A loop glutamate, the first of two in a row, is the focal point of this site on a DUF4174 domain-containing protein from Rhodobacterales. All three complementarity-determining regions (CDRs) of the starting nanobody reach it. Every structure and outcome described here comes from computation, and none from experiment.

Target sequence: MRGMMRTVMAAGLVLAAQGARAEPEPDLAALRWQARPLLVFAQGASDPRYVAQMAQLSEAGGALRARDMVLFGDAAPERQGALRARFAPEGFLLVLIGKDGGVKLATEEVTPNEALFALVDAMPMRRREMRQQE

Starting nanobody: QVQLVESGGALVQPGGSLRLSCAASGFIDGIVVMRWYRQAPGKEREWVAGIDYGKDSKSYEDSVEGRFTISRDDARNTVYLQMNSLKPEDTAVYYCAAKVIVNGVGIAKYWGQGTQVTVSS

Co-folded model of the target and the binder:
């Protein structure tokens, strides 16, 4: 699948962190083999780690899209969404999911953009994508 | 099912040393964090030290930094807490907690049953 369709989905999720009520979570099964979901959880939108992580990622939209990364922020524990049940965040939590659907990174610490991109760029499927020069 | 088993708690004199172990067993697809907590009589459980596996970083509560060292043995899914220069105020039940990746796609938290450390003359 080519990157243009993946880019359209990413744009729809940019506002998830602003919409605490009833905003739909990404369907991770539907994103399998299409995108690399990047999930950021916190107990509130003013959590300093959440603010720092989301600010870094907001500056890197092009780099995220180039890697088929789809950002989802959830700073509203009252939503009690399925992803919270699945990943059980107790505070700040960053989860990177590969195109194969597996967890590639899970950390309770803010991760710099360059470290995230380096991790993705080292994945075999990403290396093949870069060689195709599309 | 994942189980955490602590060991190494004992009675020691002030200034002594102990090494605690926390071994994780069961079906584990990866470890997110492993942490040591302790609970002294009449007090709330408090965090002592931890390793974030995703960032490979170690952290310590201020009163133990320089005296306690956390380390990991990935082959055995075990963390250790080396406790040096022990003081009576280190007396507590020490608990291990871990967040682990399960089924390749989820995260669950587990606690051990605790191991008693007593520092007295």

Residues are numbered sequentially along each chain, with no antibody scheme applied. The glutamate is target E108, which forms an acidic patch with E90 and E109. The target also offers the nonpolar side chains of F87, V103, L105 and A106, and backbone hydrogen bonds at R86 and V103. Each mutation is made in the nanobody, on the best design so far, and is judged against that design.

## Mutant 1: I107L

I107L, in CDR3, is computed to be unfavorable. Leucine keeps the backbone hydrogen bond with target R86 and the packing against F87, and additionally reaches target L93 and A106. Binder K99 also gains a hydrogen bond to the backbone of target A88. These added contacts do not explain the result, and isoleucine stays.

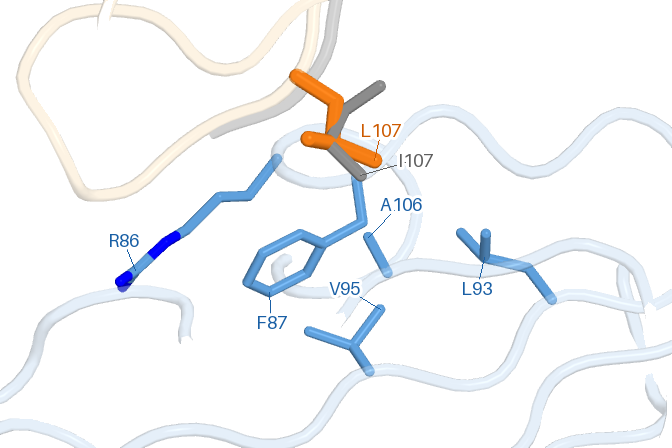
I107L beside target R86, F87, L93 and A106, with the old side chain in gray, the new one in orange and target residues in blue. Dashes in these pictures mark polar contacts in a single prediction; the text counts only contacts that most of the models share.

## Mutant 2: G106S

The CDR3 mutation G106S is computed to be strongly favorable. Glycine only grazes target R86 and F87, whereas serine rests against R86. A small side chain may fill unused space there while making the loop less flexible. This mutant becomes the best design so far.

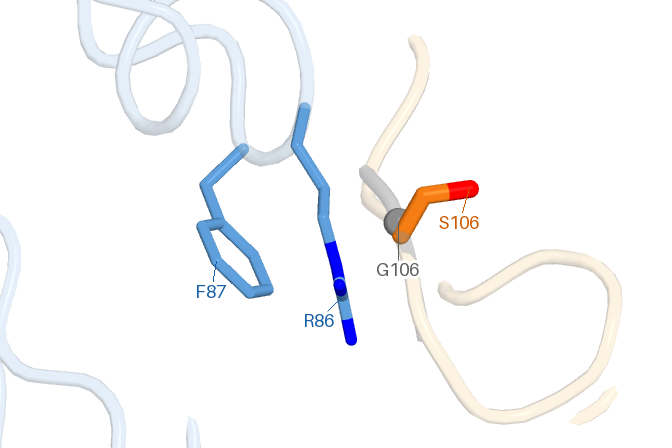
G106S next to target R86 and F87.

## Mutant 3: K99R

At the base of CDR3, K99R is computed to be unfavorable. Lysine forms salt bridges with both target E90 and E108. Arginine still lies against E90 and hydrogen-bonds to the target backbone at F87 and A88, but bridges only to E108. Packing against target R86 also shifts from binder S106 to V105. The missing salt bridge may outweigh the new bonds.

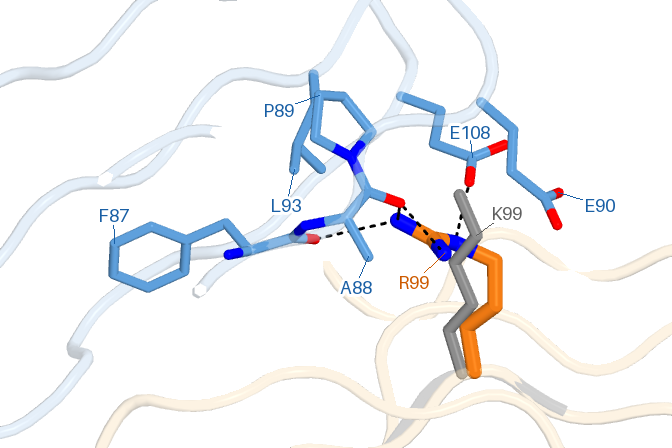
K99R among target F87, A88, E90 and E108.

## Mutant 4: V32M

V32M, in CDR1, is computed to be strongly unfavorable. Valine sits against target A106, but with methionine the model yields no reliable binding arrangement. The longer side chain may simply lack room, although there are no dependable contacts to confirm this.

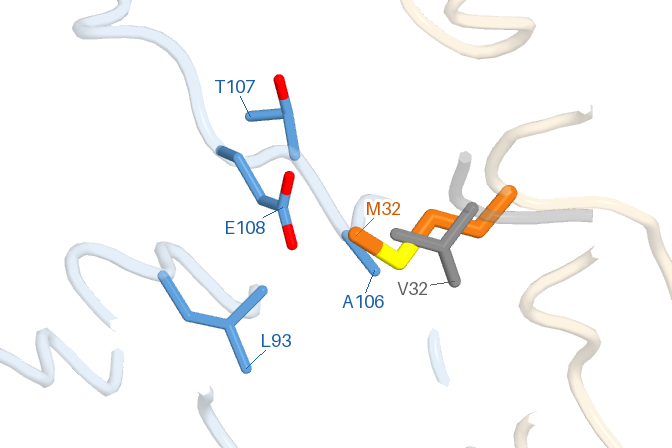
V32M with target L93, A106, T107 and E108.

## Mutant 5: K109V

The effect of K109V in CDR3 is computed to be strongly unfavorable. Lysine lies along target E90 and forms a salt bridge with it, while the short, uncharged valine hardly reaches E90 or A88. Losing both length and positive charge probably accounts for the penalty.

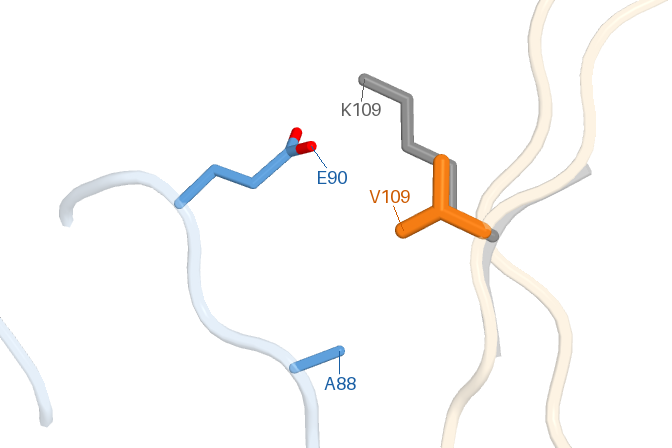
K109V near target A88 and E90.

## Mutant 6: V105T

V105T, in CDR3, is computed to be neutral. Both residues hydrogen-bond to target R86 through their own backbone, which may be why a polar side chain of similar shape matters little. The design retains valine.

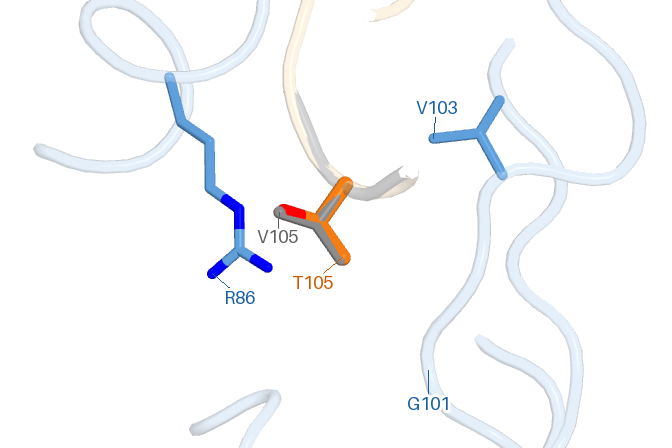
V105T with target R86, G101 and V103.

## Mutant 7: V32T

In CDR1, V32T is computed to be unfavorable. Threonine touches target A106 as valine does, so the contacts alone give no reason. It does replace a methyl group with a hydroxyl, which is plausibly costly to bury against a nonpolar alanine.

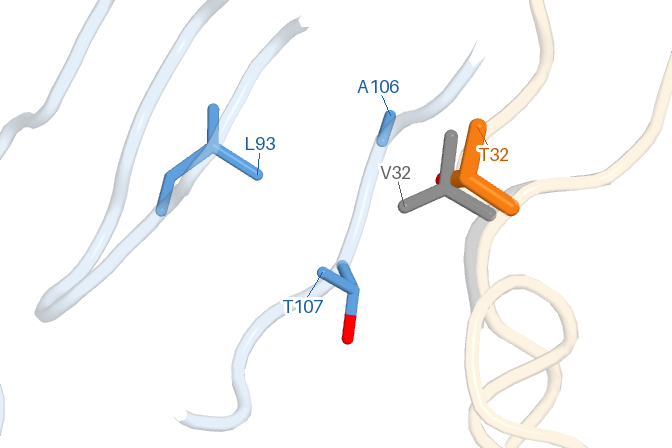
V32T beside target L93, A106 and T107.

## Mutant 8: I101L

The CDR3 mutation I101L is computed to make little difference. Leucine preserves the packing of isoleucine against target V103, suggesting that this hydrophobic contact accepts either branching pattern. The mutation is not carried forward.

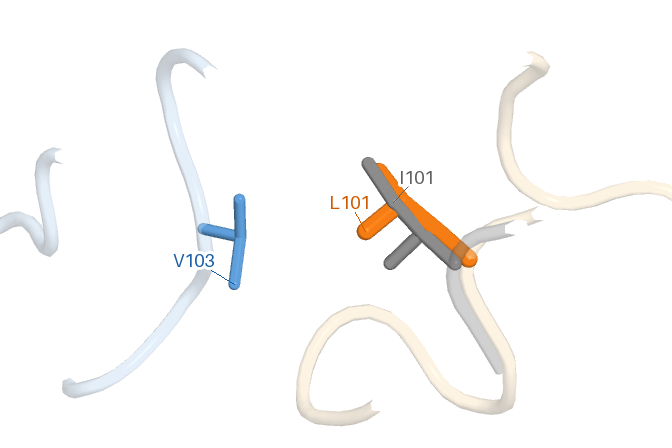
I101L next to target V103.

## Mutant 9: S57N

S57N, in CDR2, is computed to be unfavorable. Asparagine maintains the hydrogen bond that serine makes to target E109 and also presses against that residue. No lost contact explains the outcome, though the larger amide may fit less comfortably than a hydroxyl.

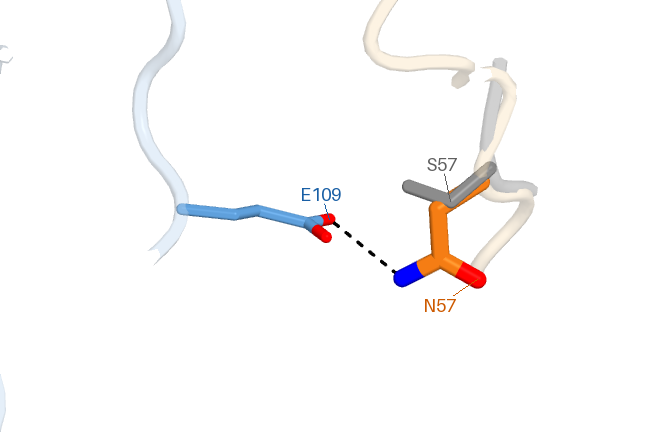
S57N beside target E109.

## Mutant 10: D52Y

Introducing D52Y into CDR2 is computed to be strongly unfavorable. Aspartate hydrogen-bonds to target T107 and the E108 backbone, and lies against T107 and E109 despite sharing the charge of E109. Tyrosine removes that repulsion, hydrogen-bonds to E108 and touches both glutamates, but gives up T107. Packing is also lost between binder V33 and target E108, and between binder K109 and target E90. The ring seems to disrupt a closely fitted polar network.

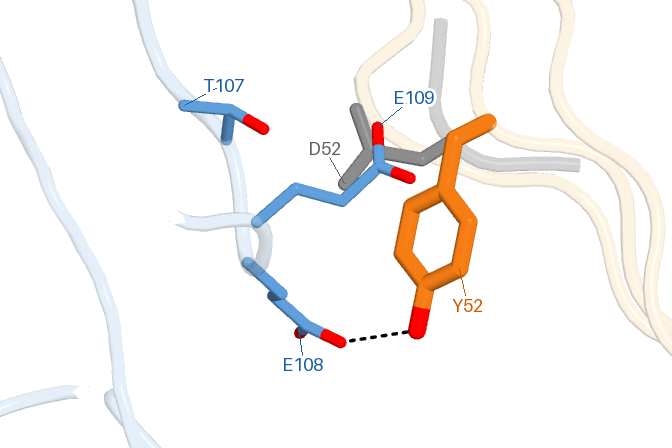
D52Y with target T107, E108 and E109.

## Mutant 11: R35H

R35H, in CDR1, is computed to be neutral. Arginine forms a salt bridge with target E108, which histidine scarcely reaches. That bridge appears dispensable, perhaps because binder K99 pairs with the same glutamate. Arginine remains in the design.

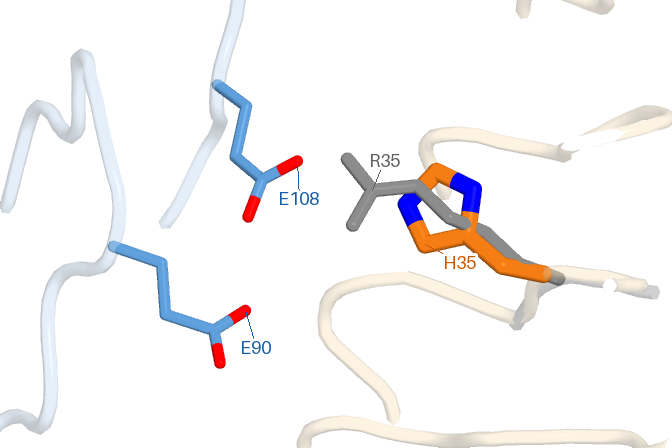
R35H near target E90 and E108.

## Mutant 12: S106D

In CDR3, S106D is computed to be unfavorable. The packing of serine against target R86 gives way to a salt bridge, while binder V33 loses its contact with target E108. The new ion pair may not repay the cost of desolvating a carboxylate at a largely acidic site.

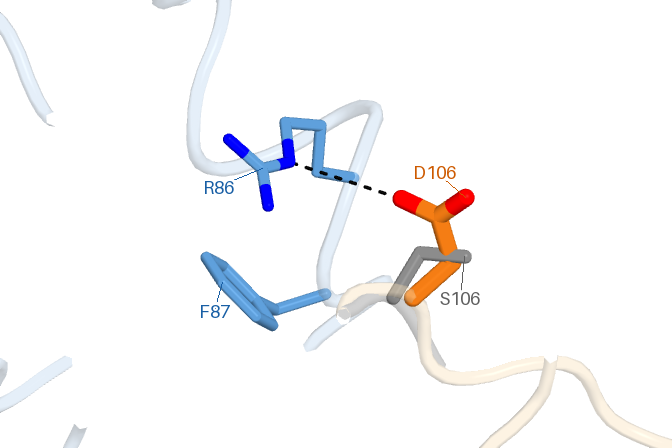
S106D next to target R86 and F87.

## Mutant 13: I101E

The CDR3 mutation I101E is computed to be strongly unfavorable. Isoleucine rests on target V103, whereas the glutamate mutant cannot be placed on the target with confidence. Since leucine is tolerated, the likely difficulty is putting a charge against a hydrophobic surface.

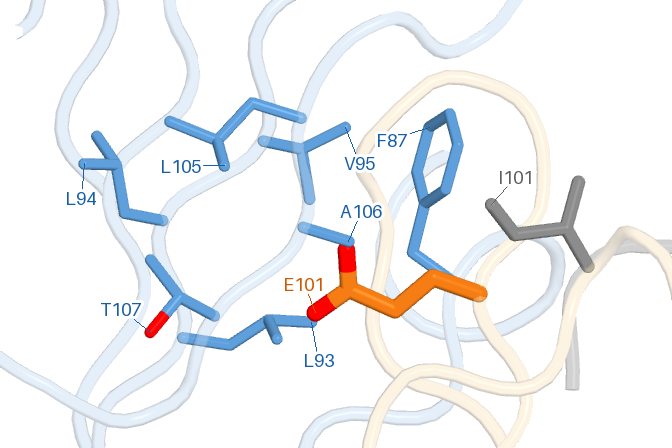
I101E laid onto the earlier design's pose, near target F87, L93, V95 and A106.

## Mutant 14: G54Y

G54Y, in CDR2, is computed to be favorable. Glycine makes only glancing contact with the target strand from L105 to T107, while tyrosine settles against L105 and T107. Binder R35 also gains a salt bridge with target E90. The ring probably helps by covering strand surface that glycine leaves open. This mutant, which also carries S106, becomes the best design so far.

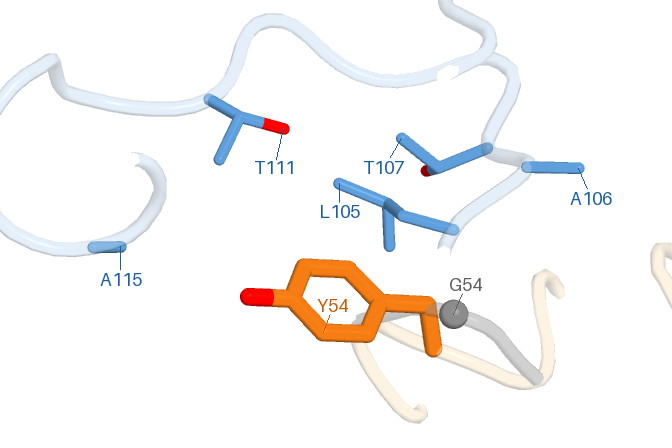
G54Y beside target L105, A106, T107 and T111.

## Mutant 15: R35P

R35P, in CDR1, is computed to have no appreciable effect. Proline makes no lasting target contact, so the salt bridges from this position to target E90 and E108 disappear, while binder Y54 gains contact with target T111. As with histidine, the result suggests that these bridges contribute little. The mutation is not kept.

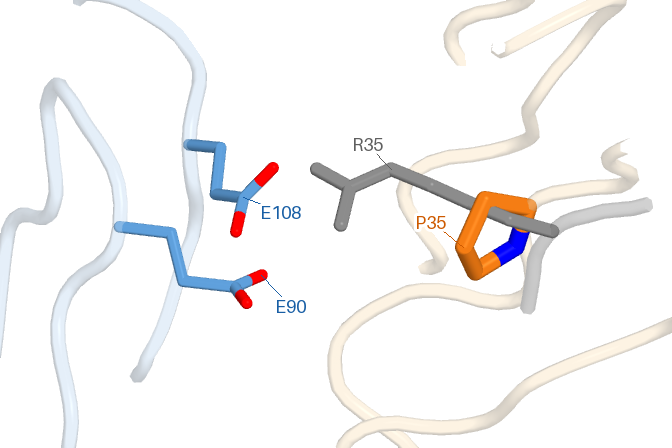
R35P with target E90 and E108.

## Mutant 16: V32I

The CDR1 mutation V32I is computed to be unfavorable. Isoleucine contacts target A106 just as valine does, but is one carbon larger. Together with the methionine and threonine results, this points to a tight nonpolar space suited to valine.

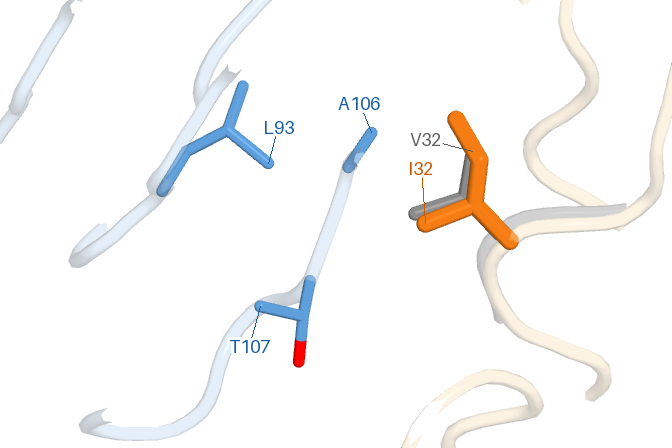
V32I near target L93, A106 and T107.

## Mutant 17: G104K

In CDR3, G104K is computed to be neutral. The backbone-to-backbone hydrogen bond with target V103 persists, and binder Y54 picks up a contact with target T111. The lysine side chain finds no partner and presumably faces solvent. Glycine is retained.

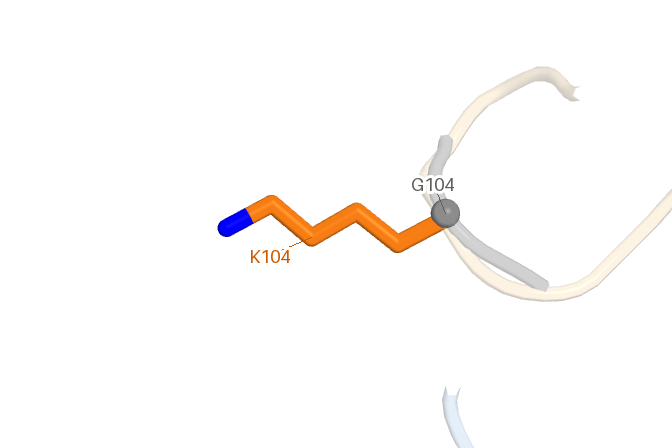
G104K, with no target residue close enough to be drawn.

## Mutant 18: K55D

K55D, a charge reversal in CDR2, is computed to be strongly unfavorable. Lysine lies against target E109 and hydrogen-bonds to the backbone of target V110. Aspartate keeps only the E109 contact, and binder S57 loses its hydrogen bond to E109, although binder Y54 gains contact with target T111. Repulsion between carboxylates probably compounds the loss of the hydrogen bonds.

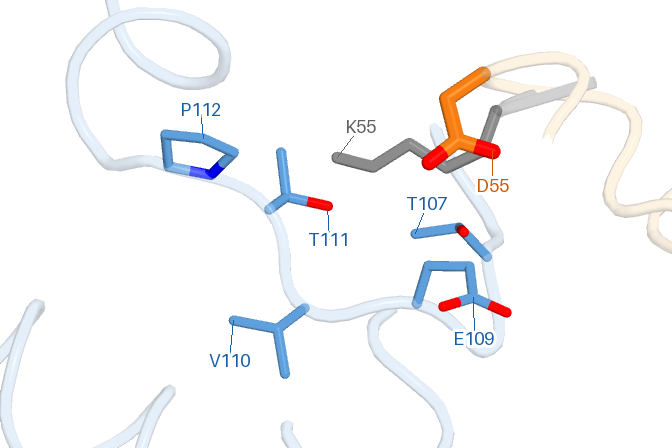
K55D among target T107, E109, V110 and T111.

## The final design and the preferences of the site

The best design overall carries G106S and G54Y. Relative to the starting nanobody it is computed to be strongly favorable, and its interface is predicted with confidence.

Final nanobody: QVQLVESGGALVQPGGSLRLSCAASGFIDGIVVMRWYRQAPGKEREWVAGIDYYKDSKSYEDSVEGRFTISRDDARNTVYLQMNSLKPEDTAVYYCAAKVIVNGVSIAKYWGQGTQVTVSS

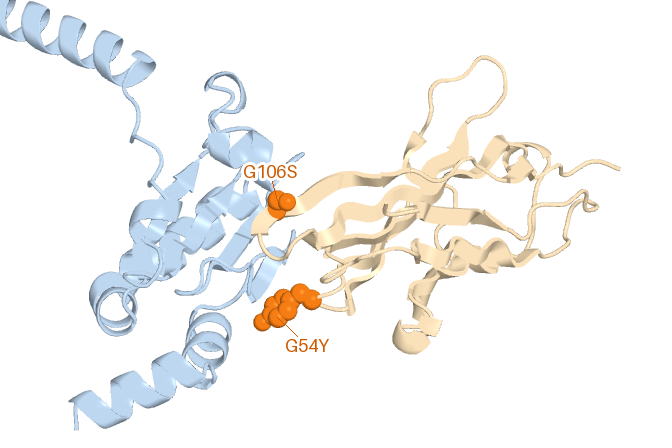
The final complex, with the target in pale blue, the binder in pale orange and the side chains introduced by G54Y and G106S as orange spheres.

At the acidic patch, the predictions favor lysines on the binder: K99 between target E90 and E108, K109 at target E90, and K55 beside target E109 and the V110 backbone. They also favor compact polar residues nearby, with binder D52 bonding to target T107 and the E108 backbone, and binder S57 to target E109.

On the nonpolar surface, the preferred binder residues are valine at 32 against target A106, isoleucine or leucine at 101 against target V103, and isoleucine at 107 against target F87. Both predicted gains replace a glycine that is barely in contact: serine at 106 meets target R86, and tyrosine at 54 covers target L105 and T107. Binder positions 104 and 105, which bond through their backbone, tolerate the mutations tried, as does position 35.

The predictions argue against acidic residues at binder positions 55, 101 and 106, against extra bulk at 32, 52 and 57, and against giving up the salt bridge that K99 or K109 makes to target E90. Added contacts alone are a poor guide, since I107L, S57N and S106D each gain an interaction and are still computed to be unfavorable.